# Design review: a minibinder against a GAF domain-containing protein

The target was a GAF domain-containing protein from Alphaproteobacteria.

Target sequence: MKKMKLNQNNRKIVNLLSDSKNFKASVFYKKLDVAIKKSVGHKLFTLMVVDNSEKYVERVYSNNKKIYPLLGTKPIPKNAWTNRVIVNKKEFLGSNFNQIKKLFFDYEVIKSLGCGSIINIPIISNKKVLGTLNILHKENYYNKKSISDVKNYAQLLAPFFIIHQMKMKKK

Starting binder sequence: MTLLSQMLEAYLDALTELLYAGDLSKKAVRKKKKEHKKRLRKIGKENGQTDEDAEEEAQFVVKGWVNVVKFMIKEVAKN

Here is the predicted structure of the unmutated complex.
């Protein structure tokens, strides 16, 4: 481990935060979208913030607002996915369309976008889920290695999600 | 645990501690910046960096951290 340095890819991850003198969350989310697309790949990229009560969620970013728009807060559904990702704070990997169909009510929309694999990463602080980073691509595209690569980017969202939670209205 | 992972953990701790404490004053930020840089240099040296490389890497990370804190101050002020 002698003379270890951050390599160019790792510096790129850290540099995402230092790139602008006067940046907004929406600008940072777009930069993260682009960075993850180049490094890991995705057809669909969304960010969701969970309120402090863990009962409501708001999409704060989407690279496809026509199909996944930003429409304010909505209740978090109670299902196996929510239990895994929100309650148990575990990432989810859906490697193929059958796995997606079992867990996501919007599976037909996902298929129509040419998607059949998904990663959901919970953003965690103080033992609570602040929100999720969600990426989708064609079937069989993502694997466990993809999760590791995305998680380094995902961690950077925590301060932005905390600030957004402070602004969310109680539902 | 990789060098990147350790530095990101330190980075996030430095940000979230300020946010949860609710104190974004110049004094609180200046104090946290000094603590953050010291922790980053320690991480670098423990991972085999020279003093010069540890200082360079810590300065690189702290520069980005300061920019995010400036953003945070603006966003909190907007309510």
């Amino acid at each position: 481990m002698k003379k270890m340095k951050l390599n160019q890819n790792n510096r790129k991850i850290v540099n995402l935060l230092s790139d602008s003198k006067n940046f907004k969350a929406s600008v940072f989310y777009k930069k993260l979208d682009v960075a993850i697309k180049k490094s890991v790949g995705h057809k669909l990229f969304t960010l969701m913030v969970v309120d402090n009560s863990e009962k409501y969620v708001e999409r704060v970013y989407s690279n496809n607002k026509k199909i996944y728009p930003l429409l304010g807060t909505k209740p978090i559904p109670k299902n196996a996915w929510t239990n895994r990702v929100i309650v148990n704070k575990k990432e989810f990997l859906g490697s193929n369309f059958n796995q997606i169909k079992k867990l996501f009510f919007d599976y037909e929309v996902i298929k129509s976008l040419g998607c059949g694999s998904i990663i959901n990463i919970p953003i965690i602080s103080n033992k609570k889920v602040l929100g999720t980073l969600n990426i989708l691509h064609k079937e069989n595209y993502y694997n466990k290695k993809s999760i590791s690569d995305v998680k380094n980017y995902a961690q950077l969202l925590a301060p932005f999600f905390i600030i957004h939670q402070m602004k969310m209205k109680k539902k | 645990m990789t060098l990147l992972s350790q530095m990101l953990e330190a980075y996030l701790d430095a940000l979230t501690e300020l946010l949860y404490a609710g104190d974004l004053s110049k004094k609180a930020v200046r104090k946290k910046k000094k603590e953050h840089k010291k922790r980053l240099r320690k991480i670098g040296k423990e991972n085999g960096q020279t003093d010069e490389d540890a200082e360079e890497e810590a300065q690189f990370v702290v520069k980005g951290w300061v920019n995010v804190v400036k953003f945070m101050i603006k966003e909190v002020a907007k309510n």

All structures and binding effects described here were computed rather than measured, and would need confirming by experiment.

## The middle of helix 1

Round 1 examined M7E, in the binder's first helix. Predicted binding to the target was essentially unaffected. Neither methionine nor glutamate kept a steady contact with the target, which may explain why the charge was tolerated. The pose did shift: binder Glu9, Asp13 and Trp65 gained contacts, while binder Leu3, Tyr11 and Tyr20 gave some up. The starting sequence remained the working design.

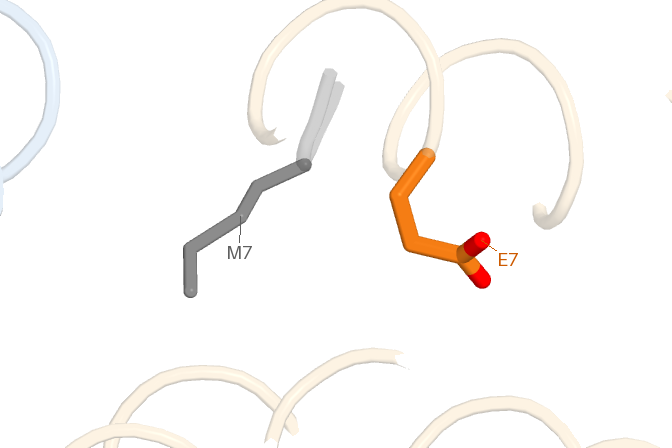
M7E, with the old binder laid onto the new pose, the old side chain gray and the new one orange; target residues, blue in close-ups, are too distant to be drawn here. Each close-up shows one of several predicted models, with close polar atoms joined by dashes; the description keeps to bonds found in a majority of the models.

Relative to the working design, L12Y in round 2 greatly weakened the predicted association. Binder Leu12 had rested against target Gln155, whereas the tyrosine variant could not be placed reliably on the target. A rigid aromatic ring may have been too bulky here, though there were no dependable contacts to confirm it. Leucine stayed.

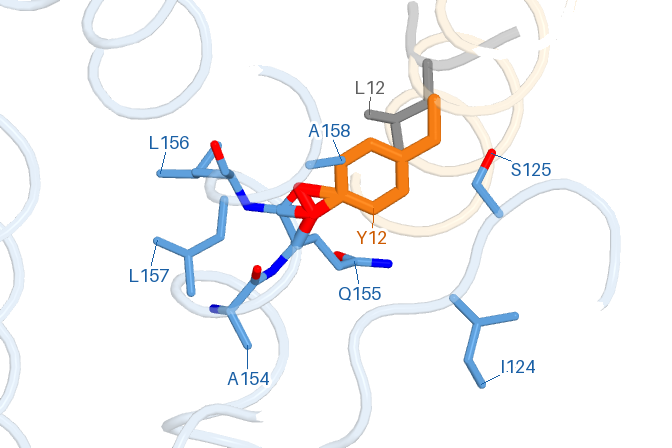
L12Y, with target Ile124, Ser125 and the stretch from Ala154 to Ala158.

## Helix 3 and the binder's loops

In round 3, the expected effect of E57D+N79L on affinity was strongly beneficial. In helix 3, binder Asp57 kept the glutamate's packing against target Leu6 and its salt bridge to target Arg11, and the shorter side chain added a hydrogen bond to the Leu6 backbone. At the binder's C-terminus, where Asn79 had made no lasting contact, Leu79 lay against target Met166 and Lys167, its backbone hydrogen-bonded to target Lys170.

Binder Glu56 also gained a salt bridge to target Arg11, and binder Asn67 a hydrogen bond to the backbone of target Leu17. Better polar geometry and new nonpolar packing could both have contributed. The pair entered the working design.

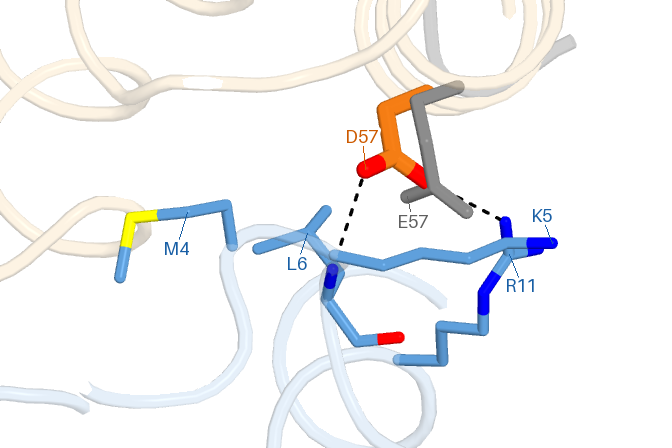
E57D, with target Met4, Lys5, Leu6 and Arg11.

Against the working design, T16V+V68W in round 4 likely lost on predicted binding. Binder Thr16, in helix 1, had only grazed target Ser125 and Ile162, and valine settled against Ile162. In helix 3, binder Val68 had touched target Pro159; tryptophan also reached target Leu17, Phe23, Phe160 and Ile163 and hydrogen-bonded to the Leu17 backbone. However, binder Asn67 lost its own bond to that backbone, and binder Phe71 left target Ala25. The indole may have displaced its neighbors, although its effect was not isolated. Neither substitution was kept.

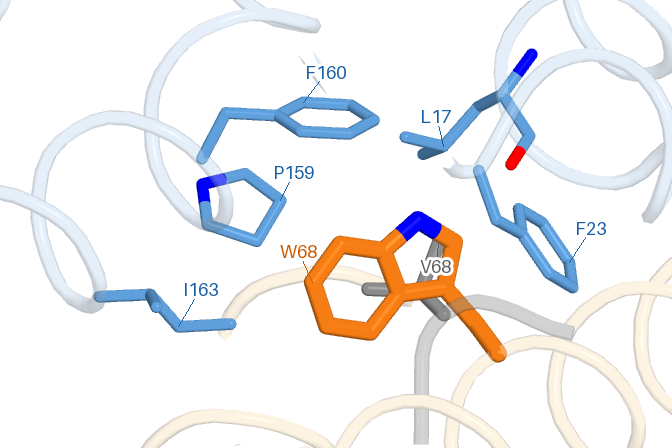
V68W, among target Leu17, Phe23, Pro159, Phe160 and Ile163.

Round 5 examined Q49H, in the loop before helix 3. Modelled binding was diminished. Like the glutamine, binder His49 touched target Met4 and hydrogen-bonded to its backbone, and it also reached target Lys5. These contacts did not explain the decline. Glutamine was retained.

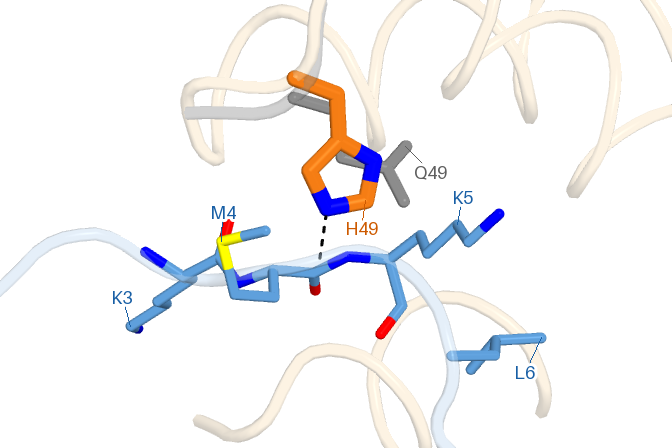
Q49H, beside target Lys3, Met4, Lys5 and Leu6.

## The binding faces of helices 1 and 3

Relative to the working design, L3W+N67Y in round 6 sharply weakened the computed association. Binder Trp3 kept the leucine's contacts with target Lys5 and Leu6 and added Met4, but binder Leu4 and Asp57 both lost their packing against target Leu6. In helix 3, binder Asn67 had hydrogen-bonded to the backbones of target Leu17 and Ser18 while touching Ser18, Ser20 and Phe23. Tyrosine kept only the packing against the serines. Either large ring could have disturbed the fit, and both were dropped.

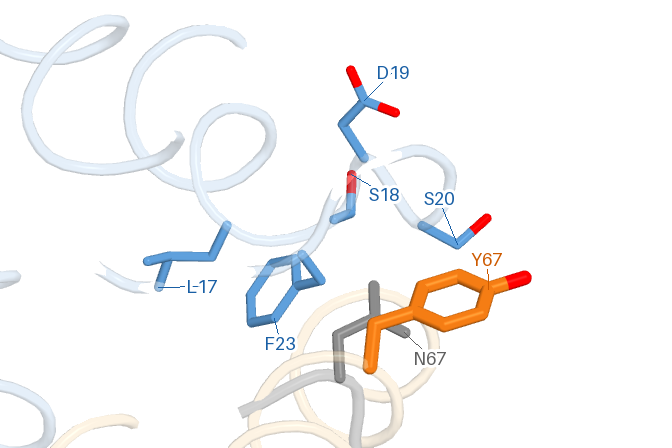
N67Y, with target Leu17, Ser18, Asp19, Ser20 and Phe23.

In round 7, the effect of L4A+F60W on predicted affinity was detrimental. Binder Leu4 had spanned target Leu6, Asn10 and Asn152, whereas alanine reached only Asn10, through packing and a backbone hydrogen bond. Binder Phe60 had covered target Arg11, Val14 and Asn15, and tryptophan, despite its size, lost Arg11. Both positions gave up packing, so either could have been responsible. The working design was unchanged.

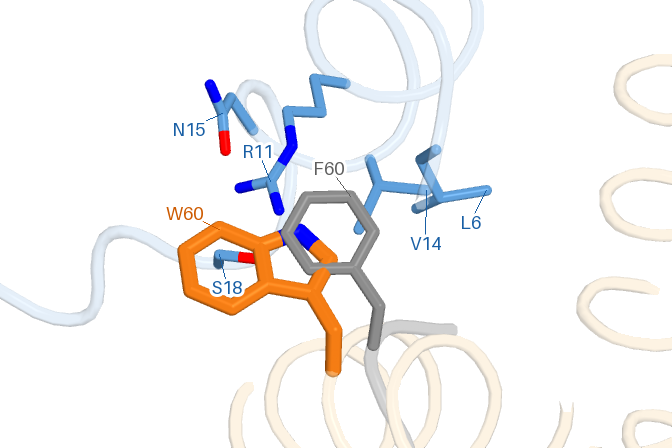
F60W, with target Leu6, Arg11, Val14, Asn15 and Ser18.

Against the working design, L12F in round 8 likely lost on predicted binding, by a wide margin. In that design binder Leu12 touched target Ala158, and phenylalanine extended to target Leu17, Gln155, Leu156 and Pro159 as well. Meanwhile, binder Asn67 lost its bond to the target's Leu17 backbone, and binder Phe71 parted from target Ala25 and Ile163. Together with the tyrosine result, this suggested that a ring at position 12 fitted only by unsettling the rest of the interface. It was not adopted.

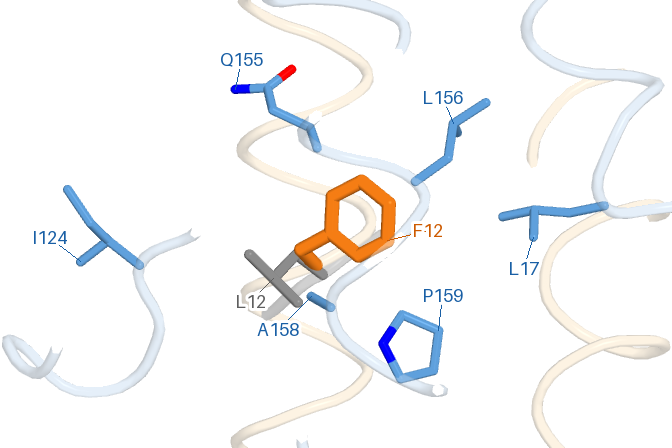
L12F, among target Leu17, Ile124, Gln155, Leu156, Ala158 and Pro159.

Round 9 examined F71I, in helix 3. Computed binding was diminished. Binder Phe71 had lain across target Phe23, Lys24, Ala25, Phe160 and Ile163, linking a loop to a helix, while isoleucine reached only Phe23. This largely nonpolar patch appeared to need the reach and flat face of the ring, so phenylalanine stayed.

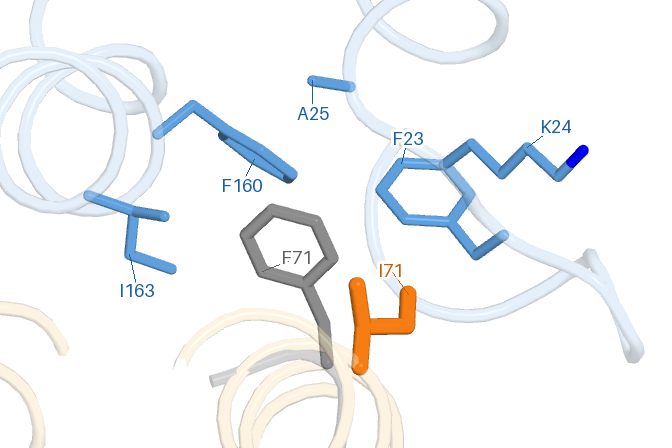
F71I, with target Phe23, Lys24, Ala25, Phe160 and Ile163.

Relative to the working design, N67Q in round 10 weakened the modelled association. Binder Gln67 still touched target Phe23, but lost the asparagine's hydrogen bonds to the target backbone at Leu17 and Ser18, along with its packing against Ser18 and Ser20. Because both side chains end in an amide, the extra methylene probably carried that group out of position. Asparagine was retained.

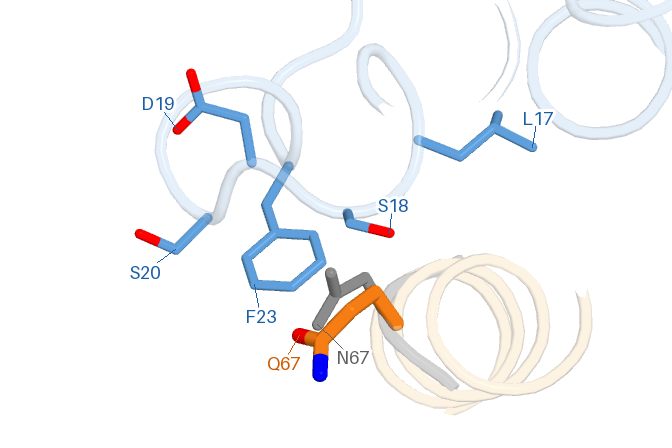
N67Q, beside target Leu17 through Ser20 and Phe23.

In round 11, the expected effect of L4R on affinity was detrimental. Near the start of helix 1, binder Arg4 exchanged the leucine's contacts with target Leu6, Asn10 and Asn152 for packing against Ile13. Binder Met7 also lost target Leu6, and binder Phe71 lost target Ile163. A long, charged side chain seemed unable to fill the leucine's place, much as alanine had left part of it empty. Leucine stayed.

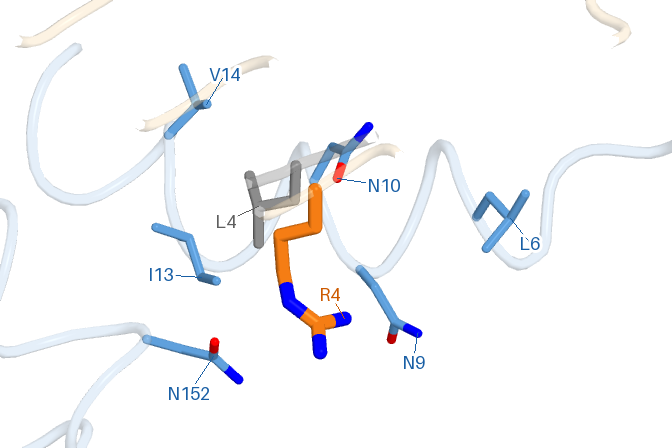
L4R, with target Leu6, Asn9, Asn10, Ile13, Val14 and Asn152.

## The end of helix 3 and the C-terminus

Against the working design, N67E+L79N in round 12 likely lost heavily on predicted binding. Binder Glu67 touched target Ser18 and Phe23 without the asparagine's backbone hydrogen bonds, plausibly because it is longer and its carboxylate cannot donate a hydrogen bond. Binder Asn79 gave up the leucine's packing against target Met166 and Lys167 and only brushed Lys170. The costs could not be separated, and the pair was discarded.

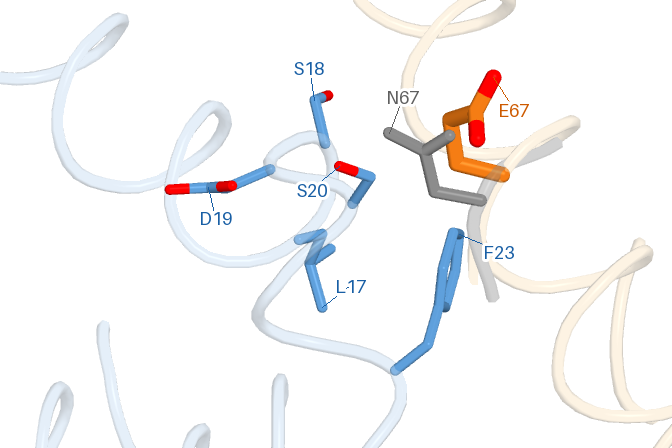
N67E, with target Leu17, Ser18, Asp19, Ser20 and Phe23.

Round 13 examined V68I+L79N. Predicted binding was diminished. Binder Ile68 added target Leu17, Phe23 and Phe160 to the valine's contact with Pro159, but binder Phe71 left target Ala25, as it had in the Trp68 variant. Binder Asn79 held no steady contact in place of the leucine's. The released terminus may have outweighed the added packing, though isoleucine was never assessed alone. Neither substitution went forward.

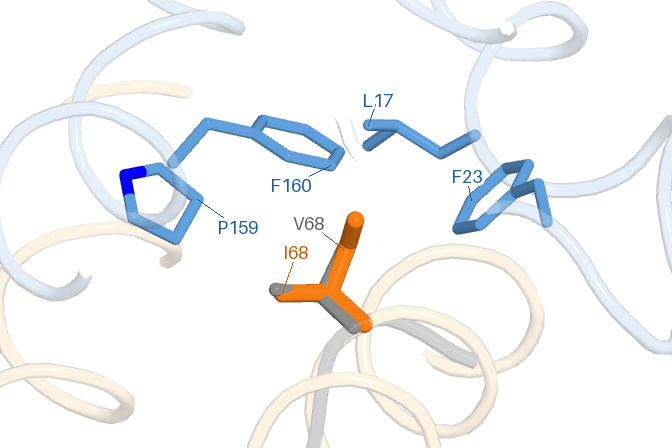
V68I, among target Leu17, Phe23, Pro159 and Phe160.

## Along the target's C-terminal helical region

Relative to the working design, L15A in round 14 strengthened the predicted association. In helix 1, binder Ala15 touched target Pro159 just as leucine had. The difference appeared a turn away, where binder Tyr11 gained packing against target Leu156 and Pro159 and a hydrogen bond to the Leu156 backbone. The smaller side chain probably made room for the tyrosine to settle. L15A joined the working design.

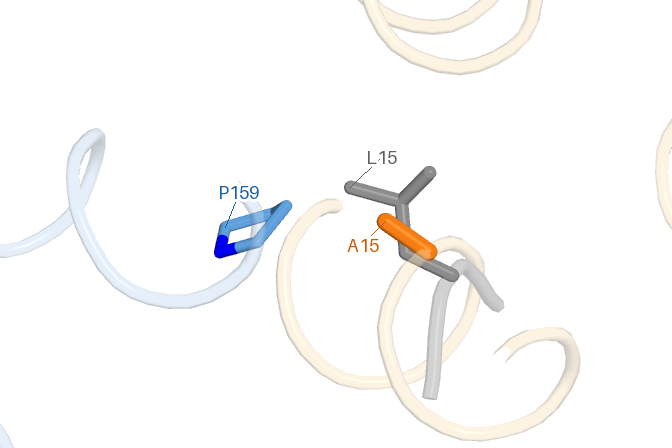
L15A, next to target Pro159.

In round 15, the computed effect of L8Y+L79W on affinity was strongly detrimental. Binder Leu8 had touched target Gln155 and Leu156; tyrosine added Ile13, Val14 and Asn152, with a hydrogen bond to the Asn152 backbone. Binder Trp79 kept target Met166 but traded Lys167 for Ile163 and Lys170. Elsewhere, binder Leu19 left target Pro159, and binder Tyr20 lost its hydrogen bond to target Ser125. One or both rings may have pushed the far end of helix 1 out of place. Both leucines were retained.

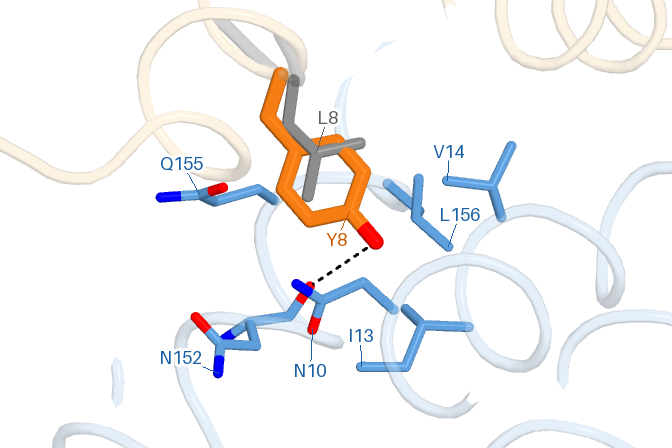
L8Y, with target Asn10, Ile13, Val14, Asn152, Gln155 and Leu156.

Against the working design, L12K in round 16 likely won on predicted binding. Binder Lys12 preserved the leucine's packing against target Ala158 and added a hydrogen bond to the backbone of target Ile124. Binder Glu9 gained a hydrogen bond to target Gln155, and binder Thr16 closed onto target Ala158 and Pro159. Unlike the rings tried here, lysine's slender, flexible chain could apparently lie along the target helix while its amine reached the neighboring strand. L12K was carried forward.

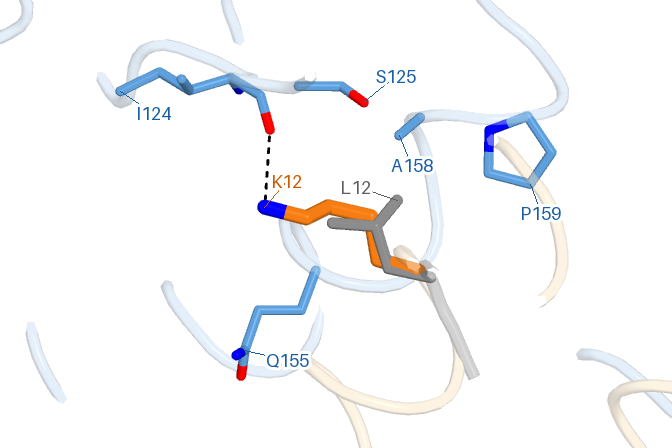
L12K, with target Ile124, Ser125, Gln155, Ala158 and Pro159.

## The target's loops at the rim

Round 17 examined Q49L+K74R. Modelled binding was essentially unaffected. Binder Leu49 gave up the glutamine's packing and backbone hydrogen bond at target Met4 and leaned on target Lys5 instead, as binder Asp57 now did too. In helix 3, binder Arg74 hydrogen-bonded to the backbone of target Phe23, where lysine had bonded to that of Lys21. The substitutions may each have been neutral or may have offset one another. The working design stayed as it was.

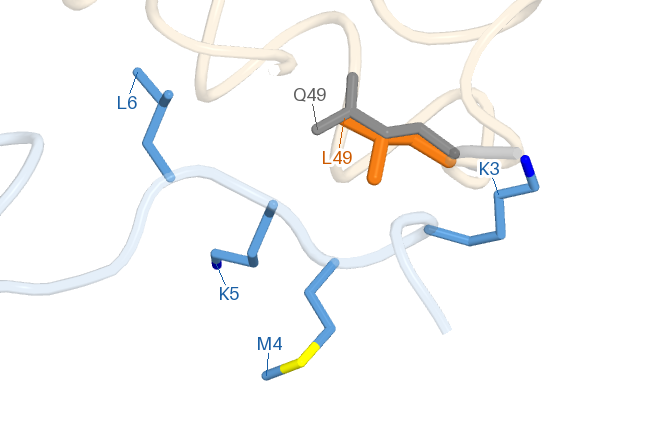
Q49L, beside target Lys3, Met4, Lys5 and Leu6.

## The whole interface

The best design in the series carried L12K+L15A+E57D+N79L. It was predicted to bind far better than the start, with a confidently modelled interface.

Final binder sequence: MTLLSQMLEAYKDAATELLYAGDLSKKAVRKKKKEHKKRLRKIGKENGQTDEDAEEDAQFVVKGWVNVVKFMIKEVAKL

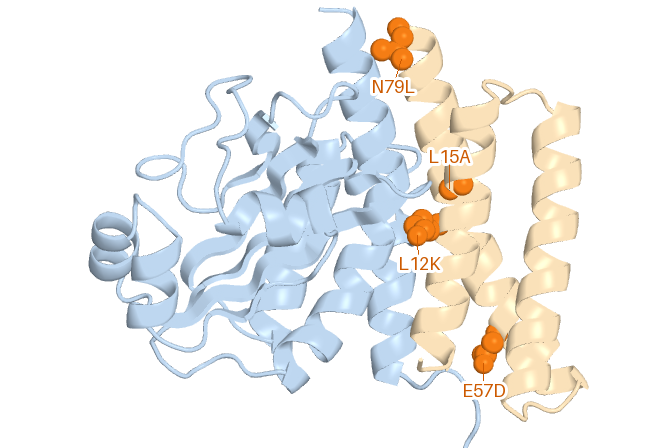
The final complex, with the target pale blue, the binder pale orange and the side chains that differ from the start shown as orange spheres.

On binder helix 1, the predictions favored leucine at position 4, against target Leu6, Asn10 and Asn152, and a small residue at 15, which appeared to let binder Tyr11 reach target Leu156 and Pro159. Position 12 did best with a flexible lysine able to bond to the target's Ile124 backbone. Binder Leu8 and Leu19 supplied further nonpolar packing, and binder Tyr20 bonded to target Ser125.

On binder helix 3, they favored the short amide of Asn67 at the target's Leu17 backbone and the ring of Phe71 between target Ala25 and Phe160. The best design also set binder Asp53, Glu56 and Asp57 against the basic patch of target Lys5 and Arg11, with binder Gln49 nearby at target Met4. Support for binder Asp57, Phe60, a compact Val68 and a nonpolar Leu79 came only from paired substitutions.

The predictions argued against aromatic rings at binder position 12, longer side chains at 67, arginine at 4, histidine at 49 and isoleucine at 71. Less directly, they discouraged larger rings at 3, 8, 60, 68 and 79. Bulky side chains often touched more of the target while other contacts slipped, and the predictions favored residues sized to leave their neighbors' packing and backbone hydrogen bonds intact.